Substitutions in a minibinder against ribosome-binding factor A

The starting design is an 86-residue helical minibinder that lays its first two helices against ribosome-binding factor A from an Oscillospiraceae bacterium. All structures and binding changes come from computational prediction, not from laboratory measurement.

Target: MPSHRTDRLNKDLRKEISAILTTMKDERLNTFLSVMRVEVTSDLSYAKVYVGSLKGGEQAKEACELLKKAGGYVRTELSKRLRIRKVPELTFLPDDSVDYYNKINAIIEGFKHE

Starting design: SLRERMRRIVEGVRRATEEAAEAAARGEANDETLESLYYLLALLKVVAKELGSPAYREIEKAFQSDDIGEVIGVLERAIEALERML

Structure prediction before any mutation:
Amino acid sequence: MPSHRTDRLNKDLRKEISAILTTMKDERLNTFLSVMRVEVTSDLSYAKVYVGSLKGGEQAKEACELLKKAGGYVRTELSKRLRIRKVPELTFLPDDSVDYYNKINAIIEGFKHE
Amino acid sequence: SLRERMRRIVEGVRRATEEAAEAAARGEANDETLESLYYLLALLKVVAKELGSPAYREIEKAFQSDDIGEVIGVLERAIEALERML
């Protein structure tokens, strides 16, 4: 069961990373992207950030490579915005954006429960 | 096309939201329910931003809510707004 600290950090990371993306000058990072999910380890040391793109998986993959190169900048911005000493180390991963329809269907099936 | 992709996304989110509302009505909502709802919000957020929809602001605020009924309500309103634009 996730702790209140991991849940809170997940929400804060989702919000602030989304804001940071919109302020970046590279148009591959500031349009058409969404932070789909954040998974923080229980010790708060690492976070996986899943990025999806309205334009599809290639933009999401390219964005993740750019964010990897800009990881120091993103962590510095997060430190300022969250007022925390230790920002988790971030790994940016493309969401399975090749077929959002399959992901949506999996969510639907999850709600039906048999 | 981008517009057709957006239509498909909104249509799928509508179906998922309807199933979530049914599950919530049955008392079957849990932590995974909320994460699934946030995924649906994230999809609508990018569509709303692309379309310049006023729903964008309400969607952004919904990420801070842990209330499943409140999040479902935002999804329902956002879906209606976006369908009118698509």

Binder helix 1 runs from the target's Leu54 loop along the helix bearing Tyr100, Ile108 and Phe111. On binder helix 2, Tyr39 and Leu43 sit between that target helix and the strand carrying Met36, while Val46 and Glu50 meet target Phe32 and Leu54. Binder Phe63 and Asp66 reach target Arg14 and Lys11, respectively. Each round modifies the parent, the best design so far.

Round 1. The short version for E19M, A42E, L43R and V46I: much weaker predicted binding. The pose shifts, and binder residue 19 leaves target Phe111. Glu42 and Arg43 form salt bridges with target Arg14 and Asp96, but Arg43 loses leucine's contact with target Ile104. A charge in this largely nonpolar site may cost more than the new pairs return.

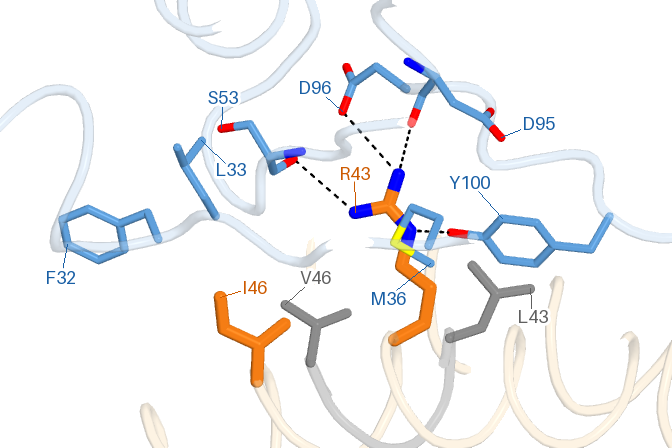
L43R and V46I near target Phe32, Met36, Asp96 and Tyr100, with old side chains gray, new ones orange and target residues blue. Here and below, any dashes link polar atoms that lie close in one sampled model; the text counts only contacts that most of the models share.

Round 2. Modeling suggests that with A23L, F63L and Q64E the binder gains affinity. Leu23 keeps alanine's contact with target Phe111 and extends to Glu114. Glu64 forms a salt bridge with target Lys15 and a backbone hydrogen bond with Lys11, both of which glutamine only grazed. These gains plausibly outweigh the packing on target Arg14 that Leu63 gives up. This variant becomes the parent.

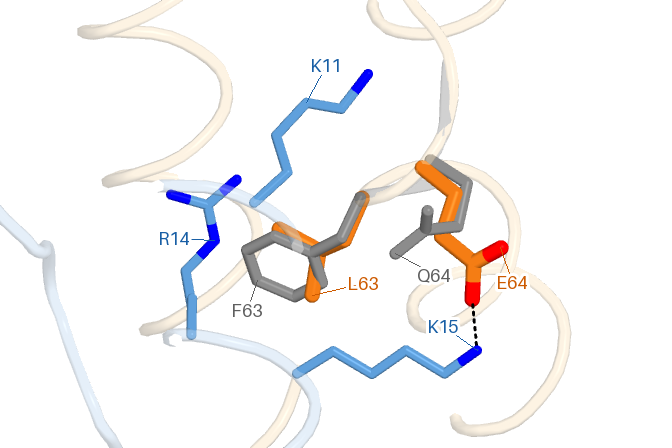
Q64E and F63L beside target Lys11, Arg14 and Lys15.

Round 3. With L2A, A16E, V46I and E50V, binding drops sharply, per the model. Ala2 no longer reaches target Phe32 or Leu54, and Glu16 meets Tyr101 in place of Ile108 as the pose shifts. Ile46 and Val50 keep their partners, so lost nonpolar packing along binder helix 1 is a reasonable suspect.

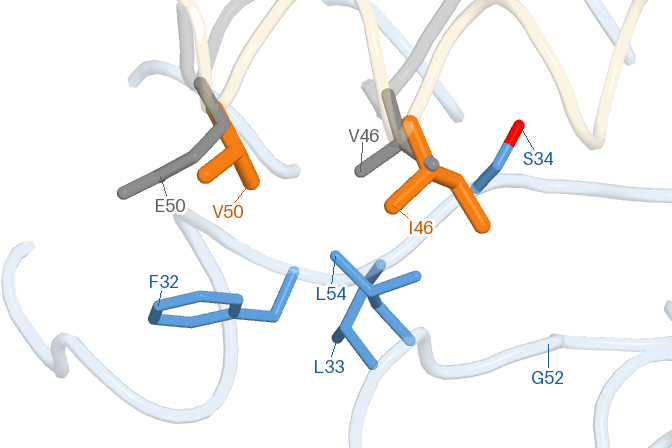
V46I and E50V beside target Phe32, Leu33, Ser34 and Leu54.

Round 4. The predicted affinity of the L2I, R5L, I9E and L43I variant comes out far behind the parent's. Ile2 and Leu5 only brush target Leu54, Glu9 puts a charge against target Tyr100, and Ile43 loses target Met36. The nonpolar core of the interface appears to suffer in several places at once.

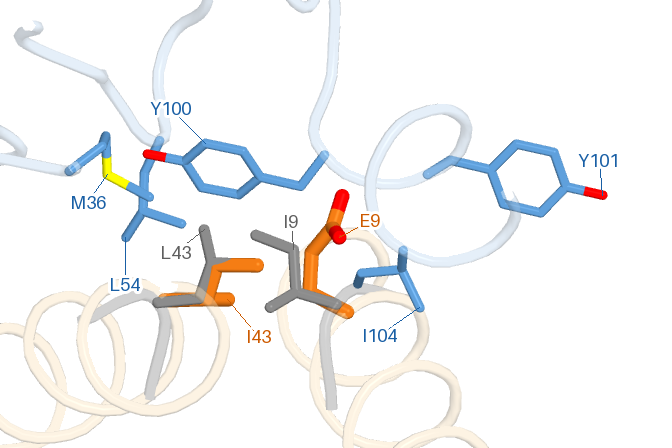
L43I and I9E near target Met36, Tyr100 and Ile104.

Round 5. Carrying S36D and V46M, the binder is predicted to bind more strongly than the parent. Asp36 lies against target Ile107 and Phe111, as serine did. Met46 gives up target Phe32 but adds Met36, Ser53 and Tyr100, suggesting that a long, flexible side chain fills this hollow better than valine. Both substitutions are carried forward.

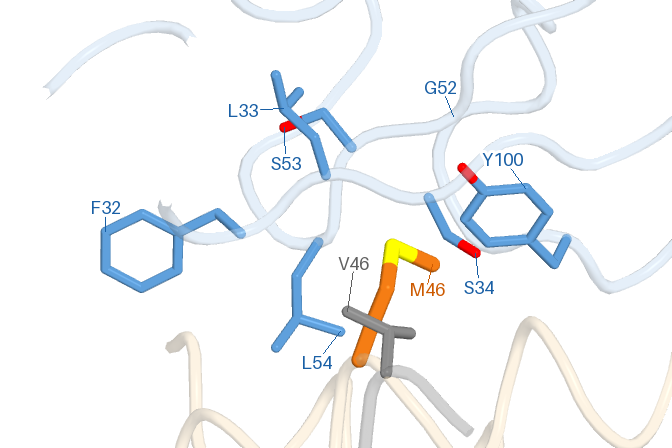
V46M among target Leu33, Ser34, Ser53, Leu54 and Tyr100.

Round 6. In brief, L37M and Y39F give weaker predicted binding. Binder residue 37 skims target Phe111 either way. Phe39 retains most of tyrosine's packing but has no hydroxyl to hydrogen bond with target Asp95, which is the likelier cause of the loss.

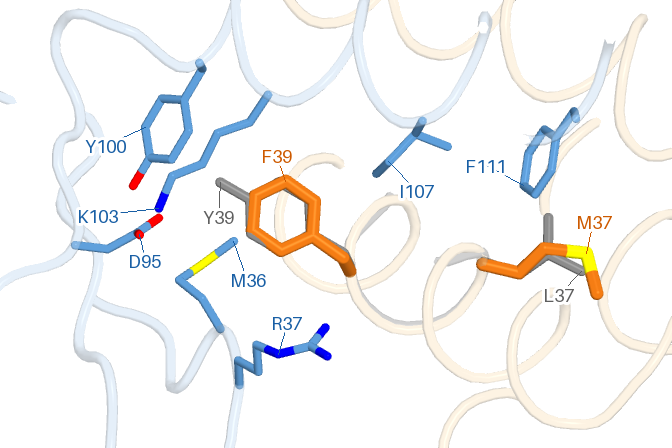
Y39F and L37M near target Asp95, Tyr100, Lys103 and Phe111.

Round 7. Modeling indicates that with A16E, E35R, L43E and E64A the binder loses much of its affinity. No reliable pose emerges, so only the old contacts offer clues. Carboxylates replace nonpolar side chains that faced target Ile108, Met36, Tyr100 and Ile104. The acidic partners of target Arg14 and Lys15 also disappear, the first replaced by a like charge.

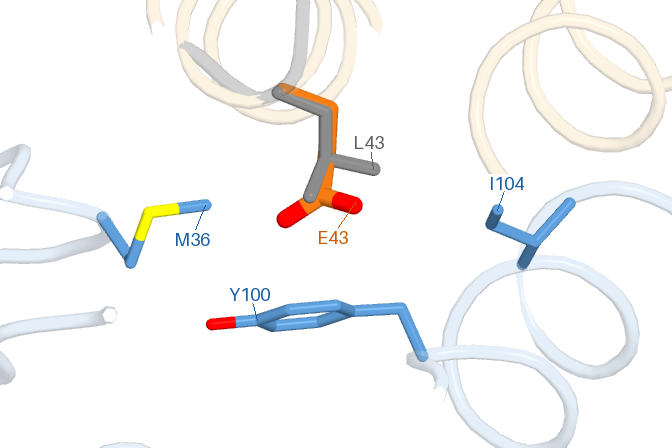
L43E, laid onto the parent's pose, with target Met36, Tyr100 and Ile104.

Round 8. On introducing R5I, Y39Q, L43V and V47F, modeled binding falls steeply. Gln39 hydrogen bonds to target Lys103 but loses the ring's broad packing and the bond to Asp95, while Val43 reaches only target Tyr100. Ile5 leaves target Leu54, and Phe47 settles against it. Shrinking two central side chains probably costs more than this new contact supplies.

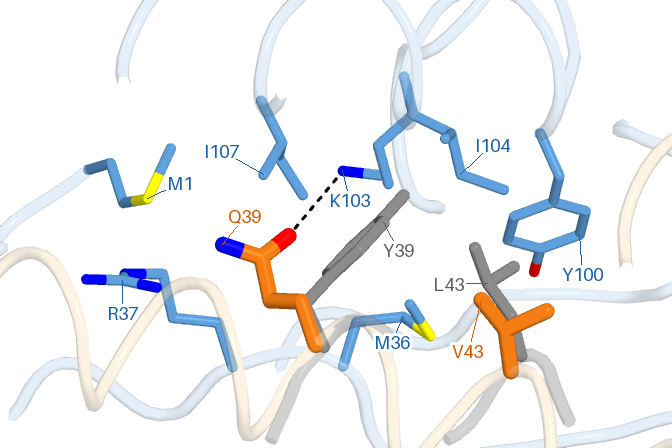
Y39Q and L43V near target Met36, Tyr100, Lys103, Ile104 and Ile107.

Round 9. Set against the parent, the L23V, Y38H, K49L and D66S variant comes out behind in predicted affinity. Val23 keeps leucine's partners, so the polar changes look more important. His38 moves its hydrogen bond from target Lys11 to Arg14, Ser66 loses the salt bridge to Lys11, and Leu49 loses a bond to the target's Asn30 backbone.

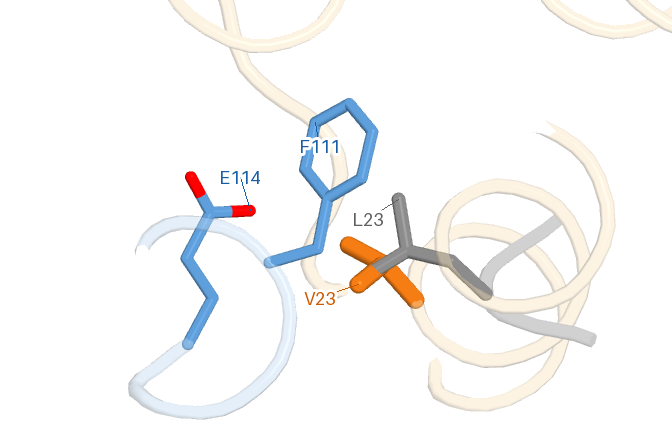
L23V beside target Phe111 and Glu114.

Round 10. With R5K, M46L and E50A, the binder is expected to bind about as strongly as the parent, which stays in place. Lys5 preserves the hydrogen bond to the target's Leu54 backbone. Leu46 keeps target Leu33, Ser34 and Met36 but loses Ser53, Leu54 and Tyr100, and Ala50 also leaves Leu54. Methionine's full reach thus seems dispensable.

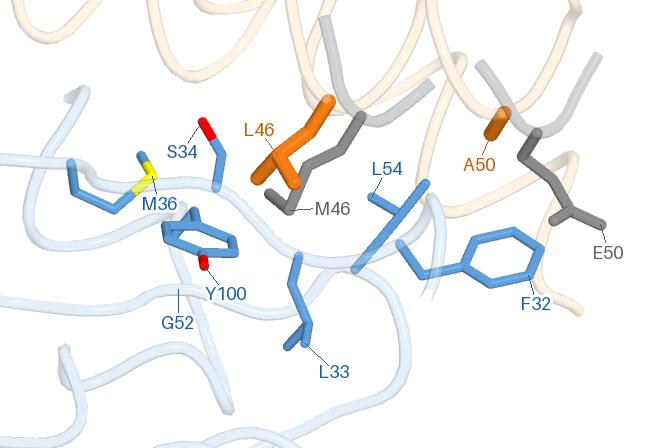
M46L and E50A near target Phe32, Leu33, Ser34, Met36 and Leu54.

Round 11. The summary for G12M, R26K, D36L and V47I is weaker predicted binding. Met12 adds packing on target Tyr101, Ile104 and Asn105, Ile47 reaches target Leu54, and Leu36 keeps aspartate's partners. Lys26 loses arginine's glancing contact with the target's C-terminus, and binder Arg15 loses its hydrogen bond to Asn105. The contacts do not clearly explain the decline.

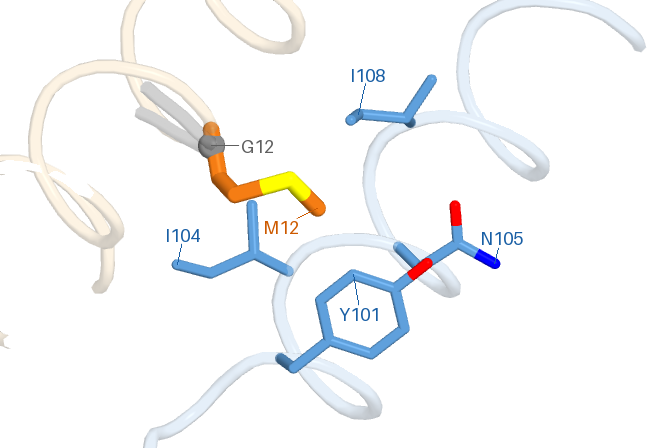
G12M beside target Tyr101, Ile104, Asn105 and Ile108.

Round 12. Modeling suggests that L23A, M46I and E64Q cost the binder affinity. Ala23 falls short of target Glu114, and neutral Gln64 touches target Lys15 without a salt bridge. Ile46 regains target Phe32 but loses contacts including Met36, which both methionine and leucine reached. Each change undoes an earlier gain in contact, so any could contribute.

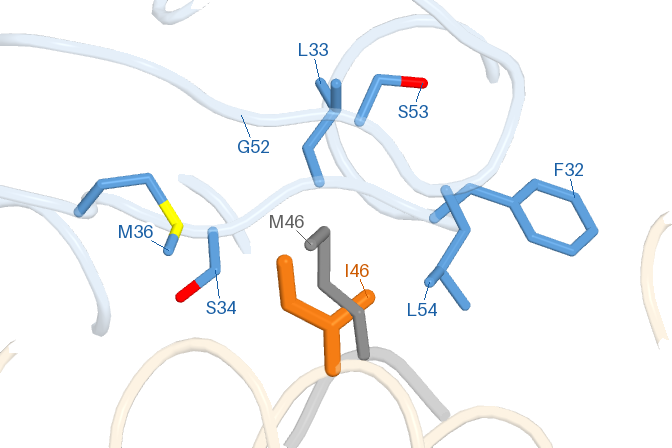
M46I among target Phe32, Leu33, Ser34, Met36 and Leu54.

Round 13. With A20G, A24R, A42V and I79V, binding rises, per the model. Val42 presents a larger nonpolar side chain to target Met36, Gly20 nearly loses touch with target Phe111, and residues 24 and 79 make no lasting target contact. Binder Arg26 gains a bond to the Phe111 backbone and Leu40 meets target Ile107, although Met46 loses some packing. A subtle reseating may be responsible. The variant becomes the parent.

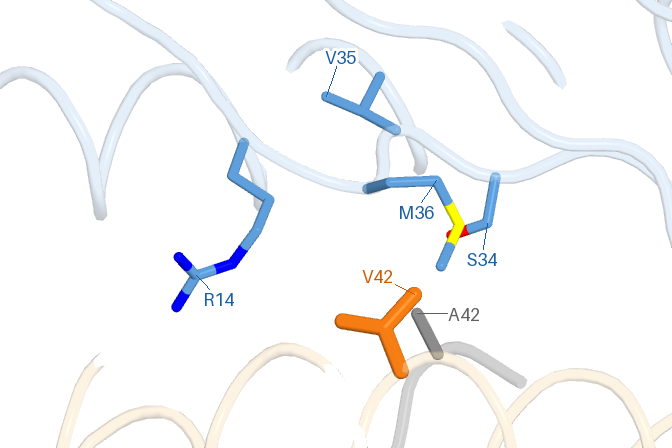
A42V beside target Arg14, Ser34, Val35 and Met36.

Round 14. The computed affinity of the R5P, D36E, V42I and E60M variant comes out about even, and the parent is retained. Pro5 loses both the bond to the target's Leu54 backbone and a salt bridge to Asp99. Glu36 gains a salt bridge to target Lys103, Ile42 extends to target Arg14, and residue 60 stays clear of the target. Either these changes offset one another or Arg5 matters little.

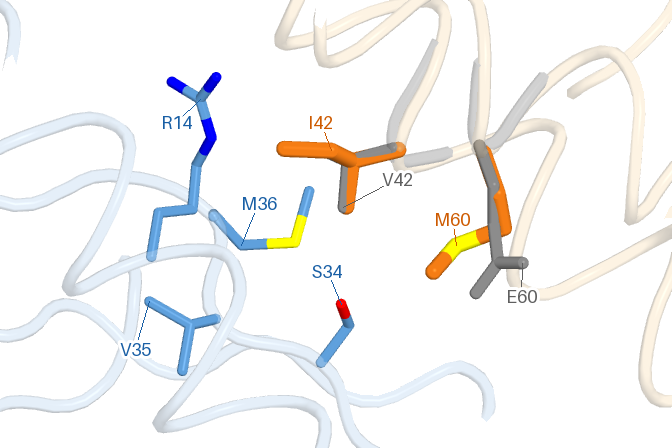
V42I and E60M, shown with target Arg14, Ser34, Val35 and Met36.

Round 15. Bearing R8K, E19A, E28R and K49R, the binder is predicted to bind more strongly than the parent. Ala19 keeps contact with target Phe111 while removing a charge beside its ring, and Arg28 replaces an acid next to target Glu114. Arg49 hydrogen bonds to the target's Leu33 backbone. Together these may outweigh the salt bridge to target Asp99 that Lys8 gives up. All four are carried forward.

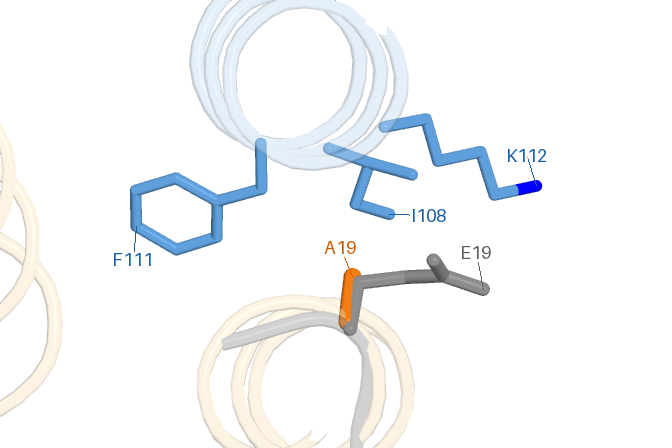
E19A beside target Ile108, Phe111 and Lys112.

Round 16. For R26K and L63W, the short answer is weaker predicted binding. Trp63 adds packing on target Arg14 and Lys15 and a backbone hydrogen bond with Lys11. Lys26, however, loses arginine's bonds to the backbone of target Phe111 and Glu114. R26K also accompanied the decline in round 11, hinting that the guanidinium group suits this end of the target helix.

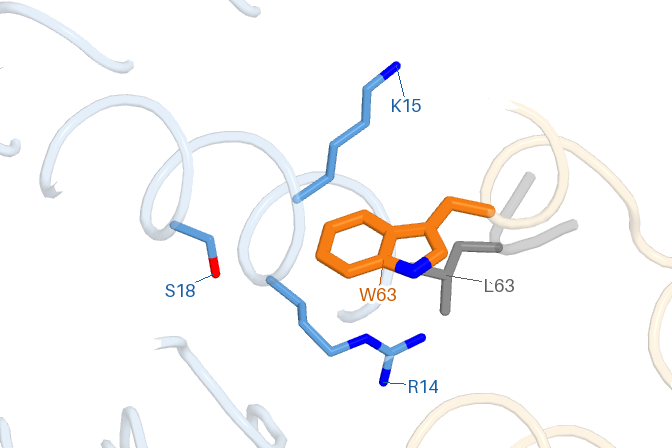
L63W beside target Arg14, Lys15 and Ser18.

Round 17. Modeling indicates a large loss of affinity upon R5G, L37A, K45R and E64K. Lys64 turns the salt bridge with target Lys15 into a meeting of like charges and loses the bond to Lys11. Ala37 withdraws from target Phe111, and Gly5 leaves target Leu54. A new hydrogen bond from Arg45 to target Ser34 apparently cannot compensate.

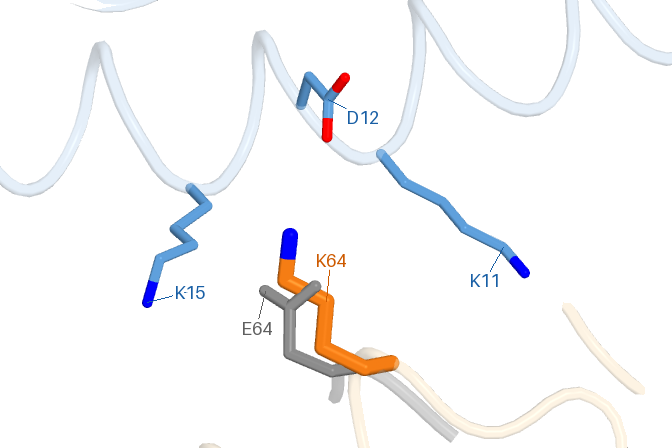
E64K near target Lys11, Asp12 and Lys15.

Round 18. With R5Q, I9T, D36E and L63V, predicted binding drops sharply. Gln5 loses the bond to the target's Leu54 backbone and Glu36 pairs with target Lys103, but similar changes were tolerated in round 14. Val63, like leucine, makes little contact. Suspicion therefore falls on the smaller, polar Thr9, which leaves target Tyr100, and on binder Tyr39 losing target Ile107.

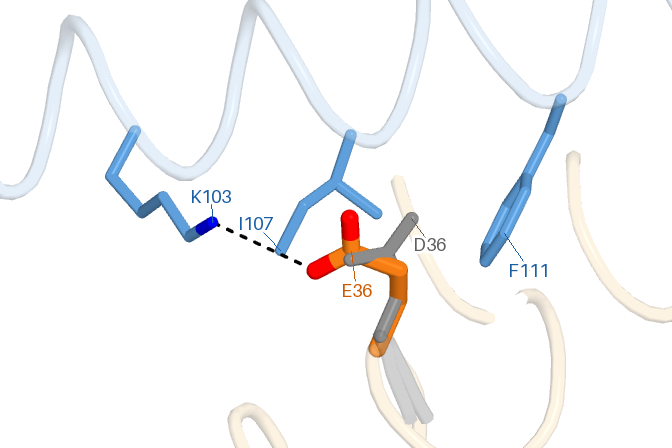
D36E beside target Lys103, Ile107 and Phe111.

The best design overall is the round 15 variant, which combines the substitutions of rounds 2, 5, 13 and 15. It has a confidently modeled interface and is predicted to bind far better than the starting design.

Final design: SLRERMRKIVEGVRRATEAGAELRARGRANDETLEDLYYLLVLLKMVARELGSPAYREIEKALESDDIGEVIGVLERAVEALERML

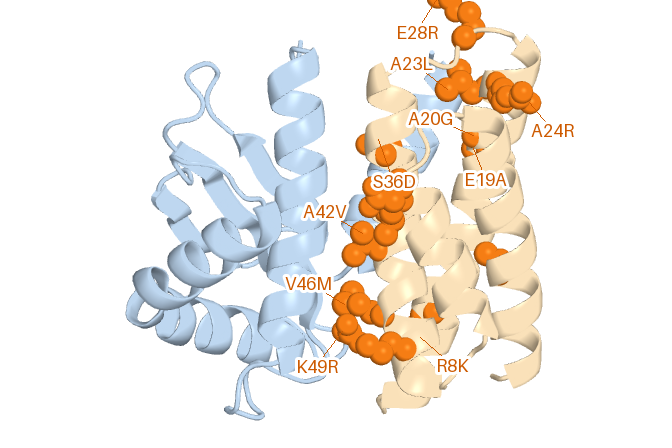
The final complex, with the target pale blue, the binder pale orange and side chains that differ from the start as orange spheres.

Because substitutions always came in groups, preferences at single positions remain inferences. The predictions favor a nonpolar core against target Met36, Tyr100, Ile104 and Ile107, built from binder Ile9, Leu43 and Tyr39, whose hydroxyl also reaches target Asp95. Every variant that replaces Ile9 or Leu43 fares much worse. Binder position 46 appears to suit methionine or leucine better than isoleucine, and position 42 accommodates valine or isoleucine. Near target Ile108 and Phe111, the model favors alanine at binder positions 16 and 19 and leucine at 23 and 37.

At the rim, the predictions favor acidic binder residues at 35, 64 and 66 facing the target's basic Lys11, Arg14 and Lys15, and arginines at 26 and 49 bonding to the target backbone. They disfavor charges at binder positions 9, 16 and 43, smaller side chains in the core, and a positive charge opposite target Lys15. Added bulk at the rim, such as Met12 or Trp63, brings more contact without a predicted gain in the combinations tried.